Nanobody design against a Bacteroidota DnaA C-terminal domain-containing protein

The target was a chromosomal replication initiator DnaA C-terminal domain-containing protein from Bacteroidota, with this sequence: MESLNSQSKPERATISNYLTLQKNLDEVIGKIGLCRTIELVKSFIDNSSIGVNETEKFKLIATYIIAQTIRSFDLKEDDFYTSKIREYRDARMACFHLLKRYTDCSYAKIGEAFEQKKRNILYFCQKCDEMLSIPDFYPVFTSRYKRVEDQVLLFISKLP

The starting nanobody, numbered sequentially along its chain like the target, was: QVQLQESGGGLVQAGGSLRLSCAASGNTSRILIMGWYRQAPGKEREFVASIIKVGYANYADSVKGRFTISRDNAKNTVYLQMNSLKPEDTAVYYCAVKRGGDTPDFDFDEYWGQGTQVTVSS

Co-folded model of the target and the binder:
Amino acid sequence: MESLNSQSKPERATISNYLTLQKNLDEVIGKIGLCRTIELVKSFIDNSSIGVNETEKFKLIATYIIAQTIRSFDLKEDDFYTSKIREYRDARMACFHLLKRYTDCSYAKIGEAFEQKKRNILYFCQKCDEMLSIPDFYPVFTSRYKRVEDQVLLFISKLP
Amino acid sequence: QVQLQESGGGLVQAGGSLRLSCAASGNTSRILIMGWYRQAPGKEREFVASIIKVGYANYADSVKGRFTISRDNAKNTVYLQMNSLKPEDTAVYYCAVKRGGDTPDFDFDEYWGQGTQVTVSS
């Protein structure tokens, strides 16, 4: 039996993703109520759309991401910014990627905060995307990154 | 290429406070990390506190809650507010700076001050 349609896979994947989202939203609403669910989603949207004039909020989020990355990768804070050891480079890569993903800041702005050129931030973010796309080859990195990501999402959703 | 000038050291009674300052001069662009280390007589130099450009601060366990590091990025100056001082805090306090260059992100240069004496009497 031809169960597969000749239609584009993107159309079927899109419908499945929306059904999954709806199911997850219904579950959250069931646990904390509709009003609180709306508040959390709105808080995340507002806080992840950081503009030029929100320097203090950027510092707060950056500080949190740095702290959680150091913790998840089990690193010494003294060496986090400058060590050439692979585990430290991977942690900085995760940190830059999470900042780019969840602060809506440019590569240049992130680079300014760490005294790195924007092309270096771009390189690390692209490398991070590559590693996350093949998690079976990078299981430890992917696990540590996802742990930090979960904490960052929760933190941003709870900011005022 | 970076010169560091510490100030604010001295003699103080236990329980007292001091504020250390360190001004960076010379080639001060791209300073990422500013911090304080200390060395007591007969001991190795130990980390006290550091702060990066975005304001993330790190402290040694022995000084948490008593010492506060801050920096003024416009003046390239780092401060260490030391409260509730103990005789065990007696040491030469050194300012340290890590400055980035135009090279890969792993090429930070480290600069040190000459130190300032802090003496806490009982």

All structures were predicted, and each mutation was judged by a model's score for the interface, so nothing here was measured.

The first mutant changed Phe106 to Ser in the nanobody's CDR3 and was inferior to the starting design by the score. The phenylalanine had rested against target Arg92, whereas serine made no consistent contact with the target. Binder Pro104 picked up a contact with target Asn120, but this evidently did not make up for losing the ring. The starting design remained the running best.

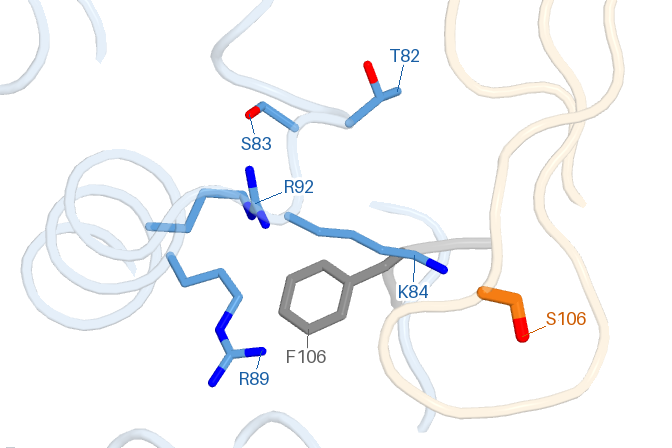
Phe106 to Ser near target Lys84, Arg89 and Arg92, with the old side chain in gray, the new one in orange and target residues in blue. Each close-up shows one of several predicted models, with close polar atoms joined by dashes; only those that persist from model to model count as bonds in the text.

Mutating Asp105 to Thr, also in CDR3, gave a far inferior score. The aspartate had only grazed target Gln116, Asn120 and Phe124, yet with threonine the model could not place the nanobody with confidence. Those light contacts did not explain so large a drop, though the lost negative charge may have mattered.

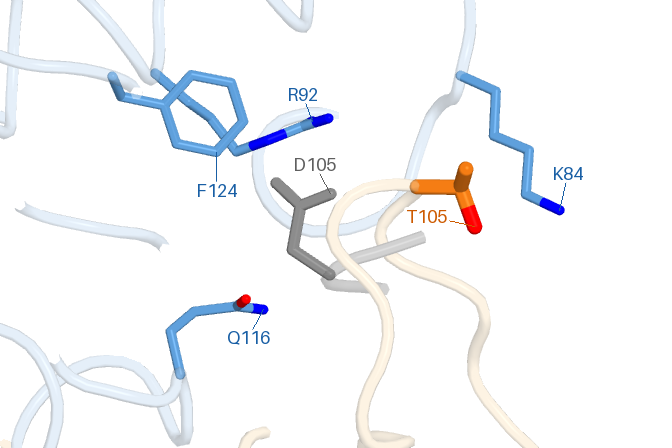
Asp105 to Thr, overlaid on the earlier pose, with target Lys84, Arg92, Gln116 and Phe124.

With Phe106 to Trp, the design was inferior to the running best. The phenylalanine's packing against target Arg92 gave way to an uncertain binding pose. Tryptophan is also aromatic, so that property alone was not enough, and its larger double ring may have been a poor fit for the space.

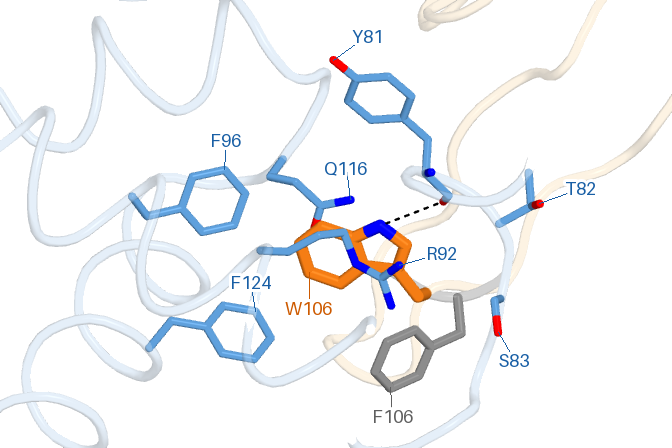
Phe106 to Trp among target Tyr81, Arg92, Phe96, Gln116 and Phe124.

In CDR1, Ile31 to Ser proved far inferior by the score. The isoleucine had made only marginal contact with target Glu115, and the mutant had no reliable predicted pose. Since there was so little direct contact to lose, the isoleucine may instead have supported the shape of its own loop.

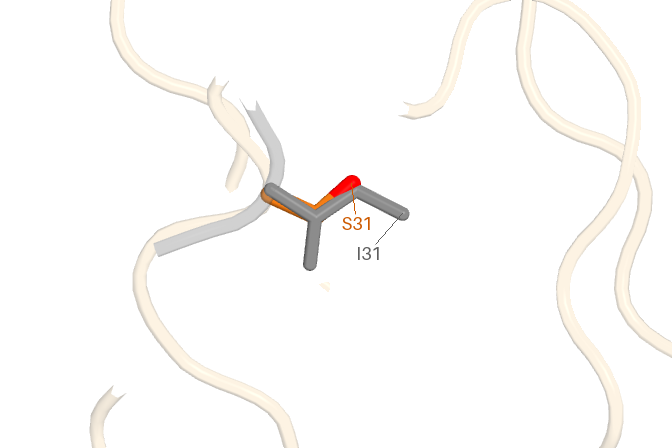
Ile31 to Ser, overlaid on the earlier pose, with no target residue near enough to draw.

Ile31 to Val was also far inferior to the running best. Valine keeps isoleucine's branched, hydrophobic character and is just one carbon smaller, but the predicted complex still became uncertain. The faint contact with target Glu115 could hardly account for this, which suggested a need for isoleucine's particular shape.

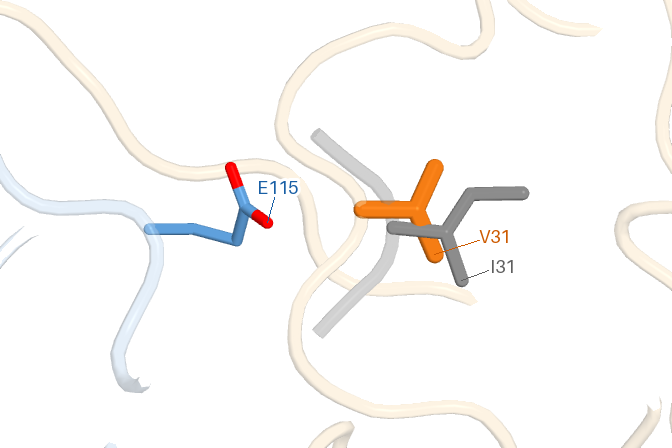
Ile31 to Val beside target Glu115.

The mutant carrying Tyr56 to Pro in CDR2 was far inferior by the score. The tyrosine had lain against the target's helical residues Thr63, Ile66, Ala67 and Glu77, and had formed a hydrogen bond with Glu77. Proline offers neither a broad ring face nor a hydroxyl, and it restricts the backbone. Any of these differences could have contributed to the loss of a well-defined pose.

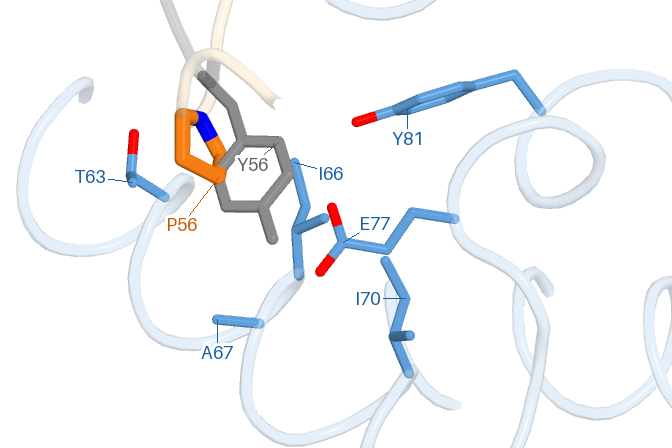
Tyr56 to Pro, overlaid on the earlier pose, with target Thr63, Ile66, Ala67, Ile70, Glu77 and Tyr81.

Changing Ile33 to Thr in CDR1 left the design far inferior to the running best. The isoleucine had packed against target Tyr81, and no dependable pose emerged without it. Threonine is similarly branched but smaller and polar, so it was probably a poorer partner for that aromatic ring.

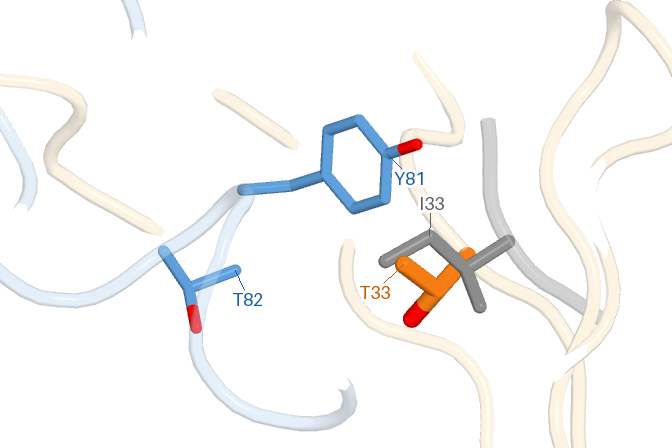
Ile33 to Thr next to target Tyr81 and Thr82.

Arg30 to Phe, in the same loop, produced a far inferior score. The arginine had leaned on Glu115 in a target loop, while the phenylalanine mutant could not be docked confidently. Although the original contact was not a salt bridge, a flexible, positively charged side chain plausibly suited this acidic neighbor better than a rigid, nonpolar one.

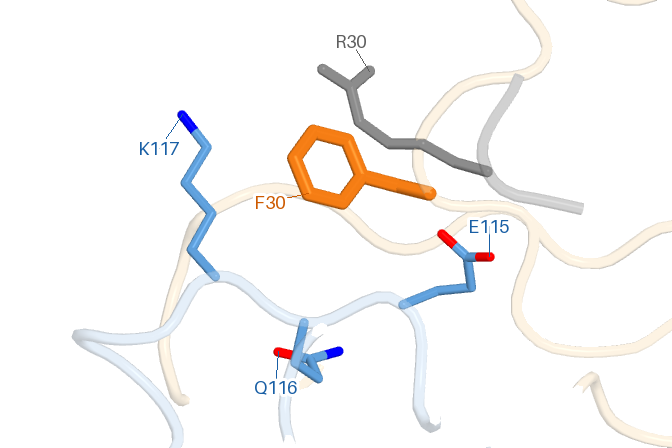
Arg30 to Phe near target Glu115, Gln116 and Lys117.

By the score, Leu32 to Val in CDR1 was far inferior. The leucine had touched three target residues, Tyr81, Phe114 and Glu115, and with valine the placement of the nanobody became unreliable. Valine is shorter and branches closer to the backbone, so it may have failed to reach across this partly aromatic patch.

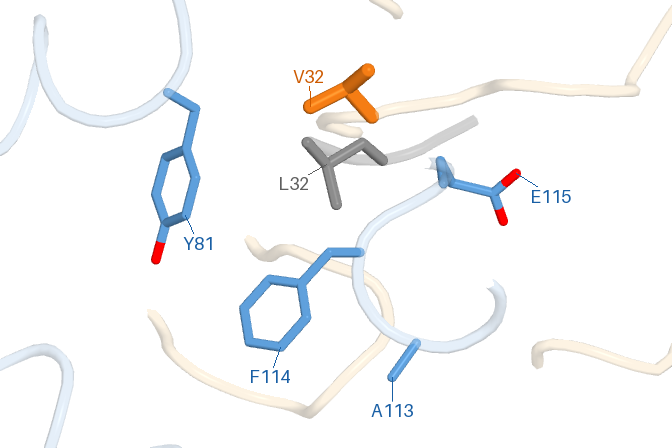
Leu32 to Val facing target Tyr81, Ala113, Phe114 and Glu115.

Mutating Asn58 to Arg in CDR2 made the design far inferior to the running best. The asparagine had sat against target Glu77 and formed hydrogen bonds with both Glu77 and Asp78. Arginine might seem a natural partner for two acidic residues, but the model found no convincing pose for it. Its long side chain may not have fitted where the compact amide did.

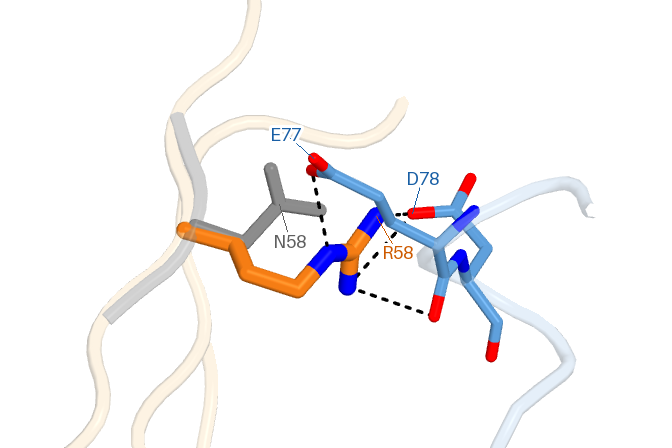
Asn58 to Arg beside target Glu77 and Asp78.

Ile31 to His came out far inferior by the score, again with an unresolved pose in place of the light contact with target Glu115. A small polar residue, a smaller hydrophobic one and an aromatic one had now all fared badly here. That pattern was consistent with a structural role inside the nanobody, though the target contacts could not establish one.

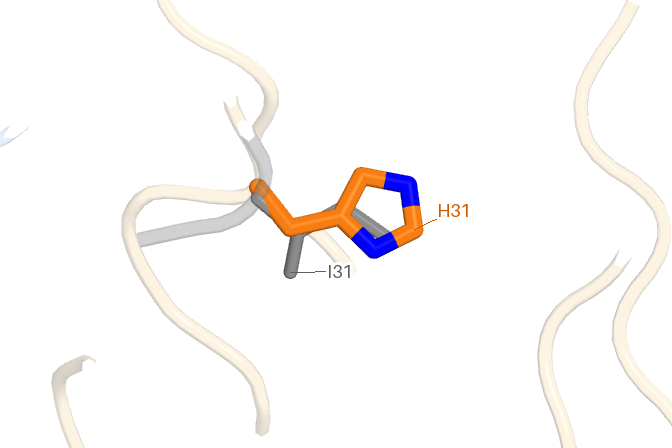
Ile31 to His, with no target residue close enough to be shown.

The Tyr56 to Phe mutant was far inferior to the running best. It kept the ring that had packed against target Thr63, Ile66 and Ala67 and removed only the hydroxyl, yet confidence in the pose was lost. Together with the proline result, this pointed to the hydrogen bond with target Glu77 as an important part of the tyrosine's contribution.

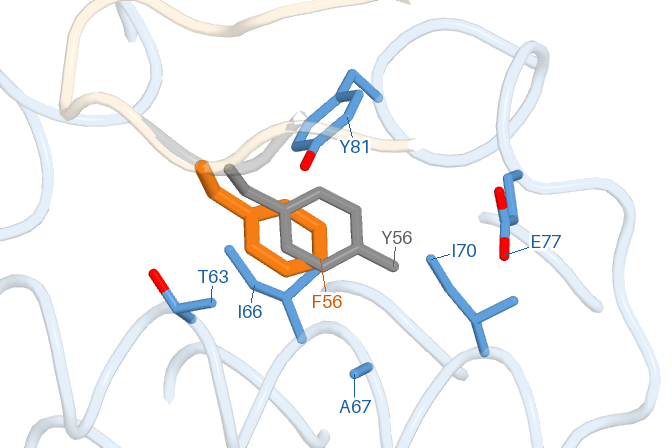
Tyr56 to Phe among target Thr63, Ile66, Ala67, Ile70, Glu77 and Tyr81.

For Asp105 to Arg, the score was far inferior. The aspartate's glancing contacts with target Gln116, Asn120 and Phe124 were replaced by an arrangement the model could not settle. The mutation reversed the charge close to target Arg89 and Arg92, so repulsion was a possible cause. As with threonine, it also removed the acidic group.

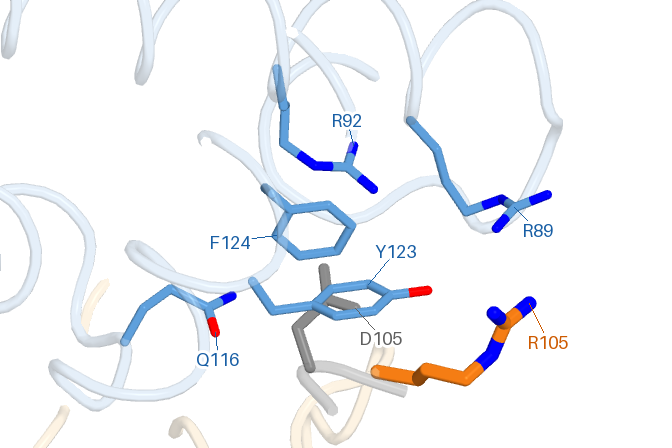
Asp105 to Arg near target Arg89, Arg92, Gln116, Tyr123 and Phe124.

Leu32 to Phe was superior by the score and became the running best. Phenylalanine touched the same target residues as leucine had, Tyr81, Phe114 and Glu115, and binder Phe106 gained a contact with Tyr81. The larger, flat side chain probably filled the space by the two target rings more completely, which agreed with the poor result for the smaller valine.

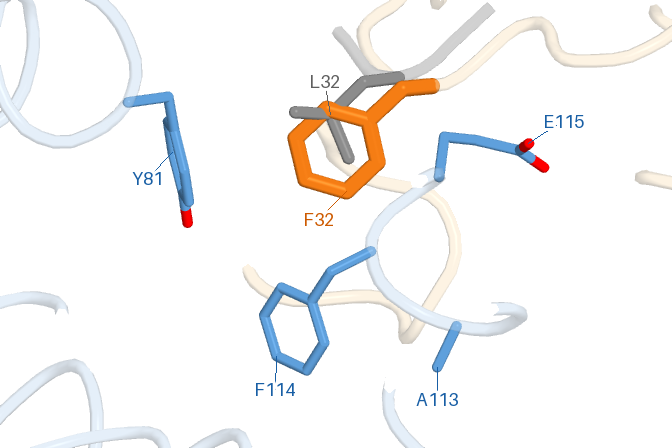
Leu32 to Phe facing target Tyr81, Ala113, Phe114 and Glu115.

Adding Asp102 to Gln in CDR3 gave a mutant superior to the Phe32 design, and both mutations were carried forward. The aspartate had formed a salt bridge with target Lys117 in the starting design, but scarcely reached it in the Phe32 design. Glutamine packed against Glu115 and Lys117, and its backbone formed a hydrogen bond with target Asn120. Elsewhere, binder Thr103 gained a backbone hydrogen bond to Gln116, Pro104 met Phe124, and Val54 met Phe114. A longer, neutral side chain may have sat more easily beside a target loop bearing both charges, letting CDR3 settle against it.

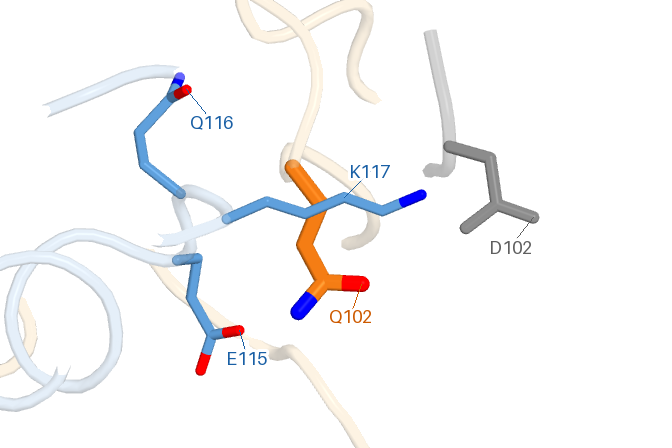
Asp102 to Gln, with the old binder overlaid on the new pose, beside target Glu115, Gln116 and Lys117.

On this background, Phe32 to Asp was far inferior by the score. The ring's packing against target Tyr81, Phe114 and Glu115 disappeared along with any trustworthy pose. Aspartate put a short, negatively charged group beside two aromatic rings and another acid. All the variants here were consistent with a preference for hydrophobic bulk.

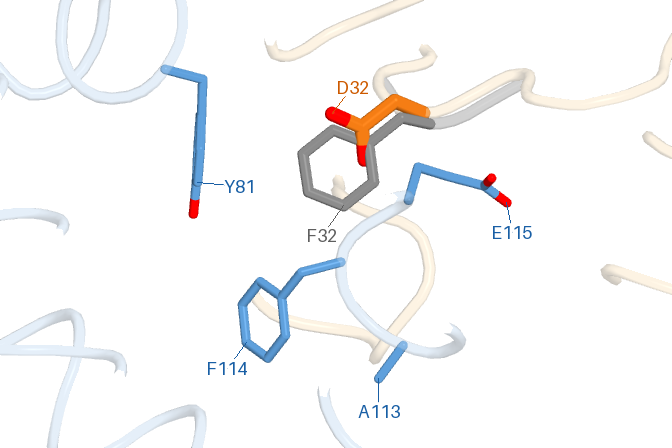
Phe32 to Asp, overlaid on the earlier pose, with target Tyr81, Ala113, Phe114 and Glu115.

The mutation Asp105 to Leu was far inferior to the running best. In that design, the aspartate lay against target Lys84 and formed salt bridges with Arg89 and Arg92. Leucine cannot make those charge pairs, and its predicted pose was uncertain. The basic cluster offered a likely common explanation for the threonine, arginine and leucine results, although the salt bridges had not been seen in the starting design.

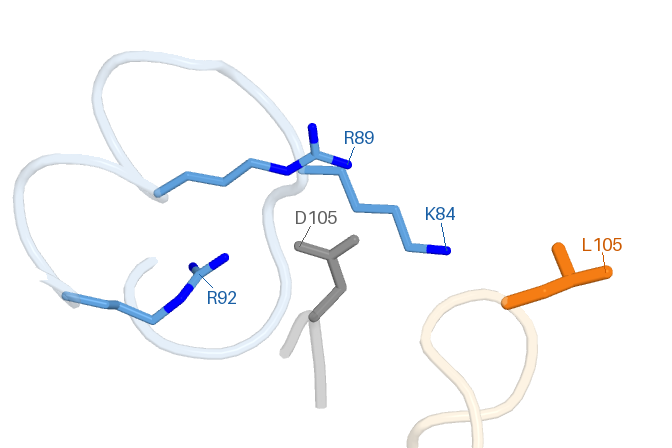
Asp105 to Leu, overlaid on the earlier pose, with target Lys84, Arg89 and Arg92.

With Phe106 to Tyr, the mutant was superior by the score and took over as the running best. Phenylalanine had by then been packing against target Arg92, Phe96 and Gln116. Tyrosine instead lay against Glu115 and Gln116 and formed a hydrogen bond with the backbone of target Phe114, while binder Lys98 gained a contact with Thr82. The position seemed to suit a single six-membered ring, with the hydroxyl likely supplying a polar anchor. Serine and tryptophan both lack that shape, though they had been tested only in the starting design.

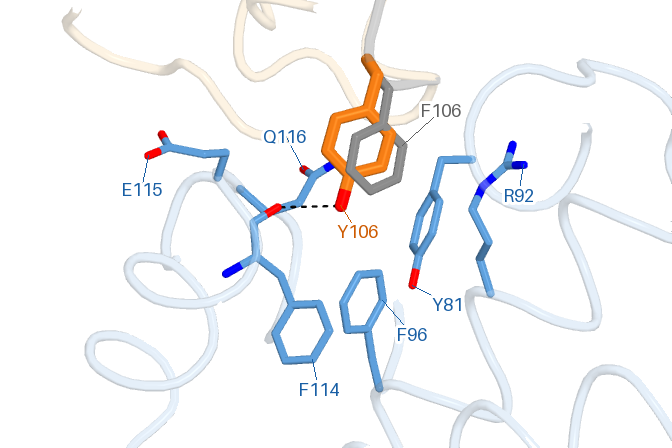
Phe106 to Tyr among target Tyr81, Arg92, Phe96, Phe114, Glu115 and Gln116.

The best design overall combined Leu32 to Phe, Asp102 to Gln and Phe106 to Tyr. It was far superior to the starting design by the score, and its interface was predicted with confidence. Its sequence was: QVQLQESGGGLVQAGGSLRLSCAASGNTSRIFIMGWYRQAPGKEREFVASIIKVGYANYADSVKGRFTISRDNAKNTVYLQMNSLKPEDTAVYYCAVKRGGQTPDYDFDEYWGQGTQVTVSS

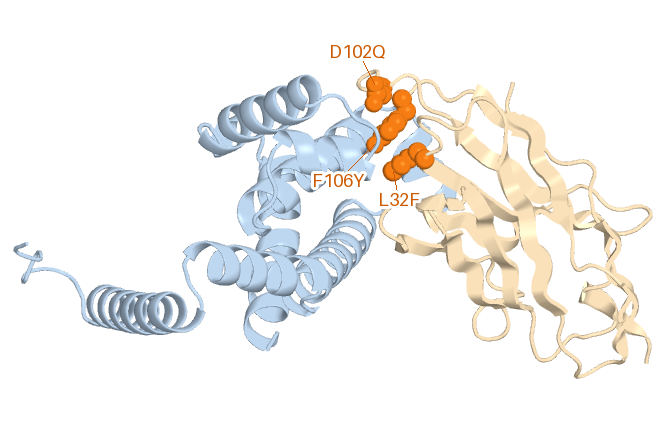
The whole final complex, with the target in pale blue, the nanobody in pale orange and the side chains that differ from the start as orange spheres.

The predictions favored hydrophobic packing around target Tyr81 and Phe114, with a large ring at binder position 32 and isoleucine at 33. On the neighboring helical surface, they favored Tyr56, whose ring covered target Thr63, Ile66, Ala67 and Ile70 while its hydroxyl reached Glu77, and the compact Asn58 beside that same acid. Target Glu115 was flanked by the binder's positively charged Arg30 and Lys53, the latter forming a salt bridge, although Lys53 was never varied.

In CDR3, the predictions favored a neutral glutamine at 102 and a tyrosine at 106 along the target stretch from Phe114 to Lys117, supported by backbone hydrogen bonds to Gln116 and Asn120. They also favored aspartate at 105, facing the target's basic Lys84, Arg89 and Arg92. The untested binder Asp107 paired with Lys84 as well.

The changes to avoid, according to the model, were shrinking or charging position 32, making 33 polar, removing the hydroxyl at 56 or the acid at 105, and placing phenylalanine at 30, arginine at 58, or serine or tryptophan at 106. Binder Ile31 was also best left alone, since it tolerated none of the replacements tried despite having almost no contact with the target.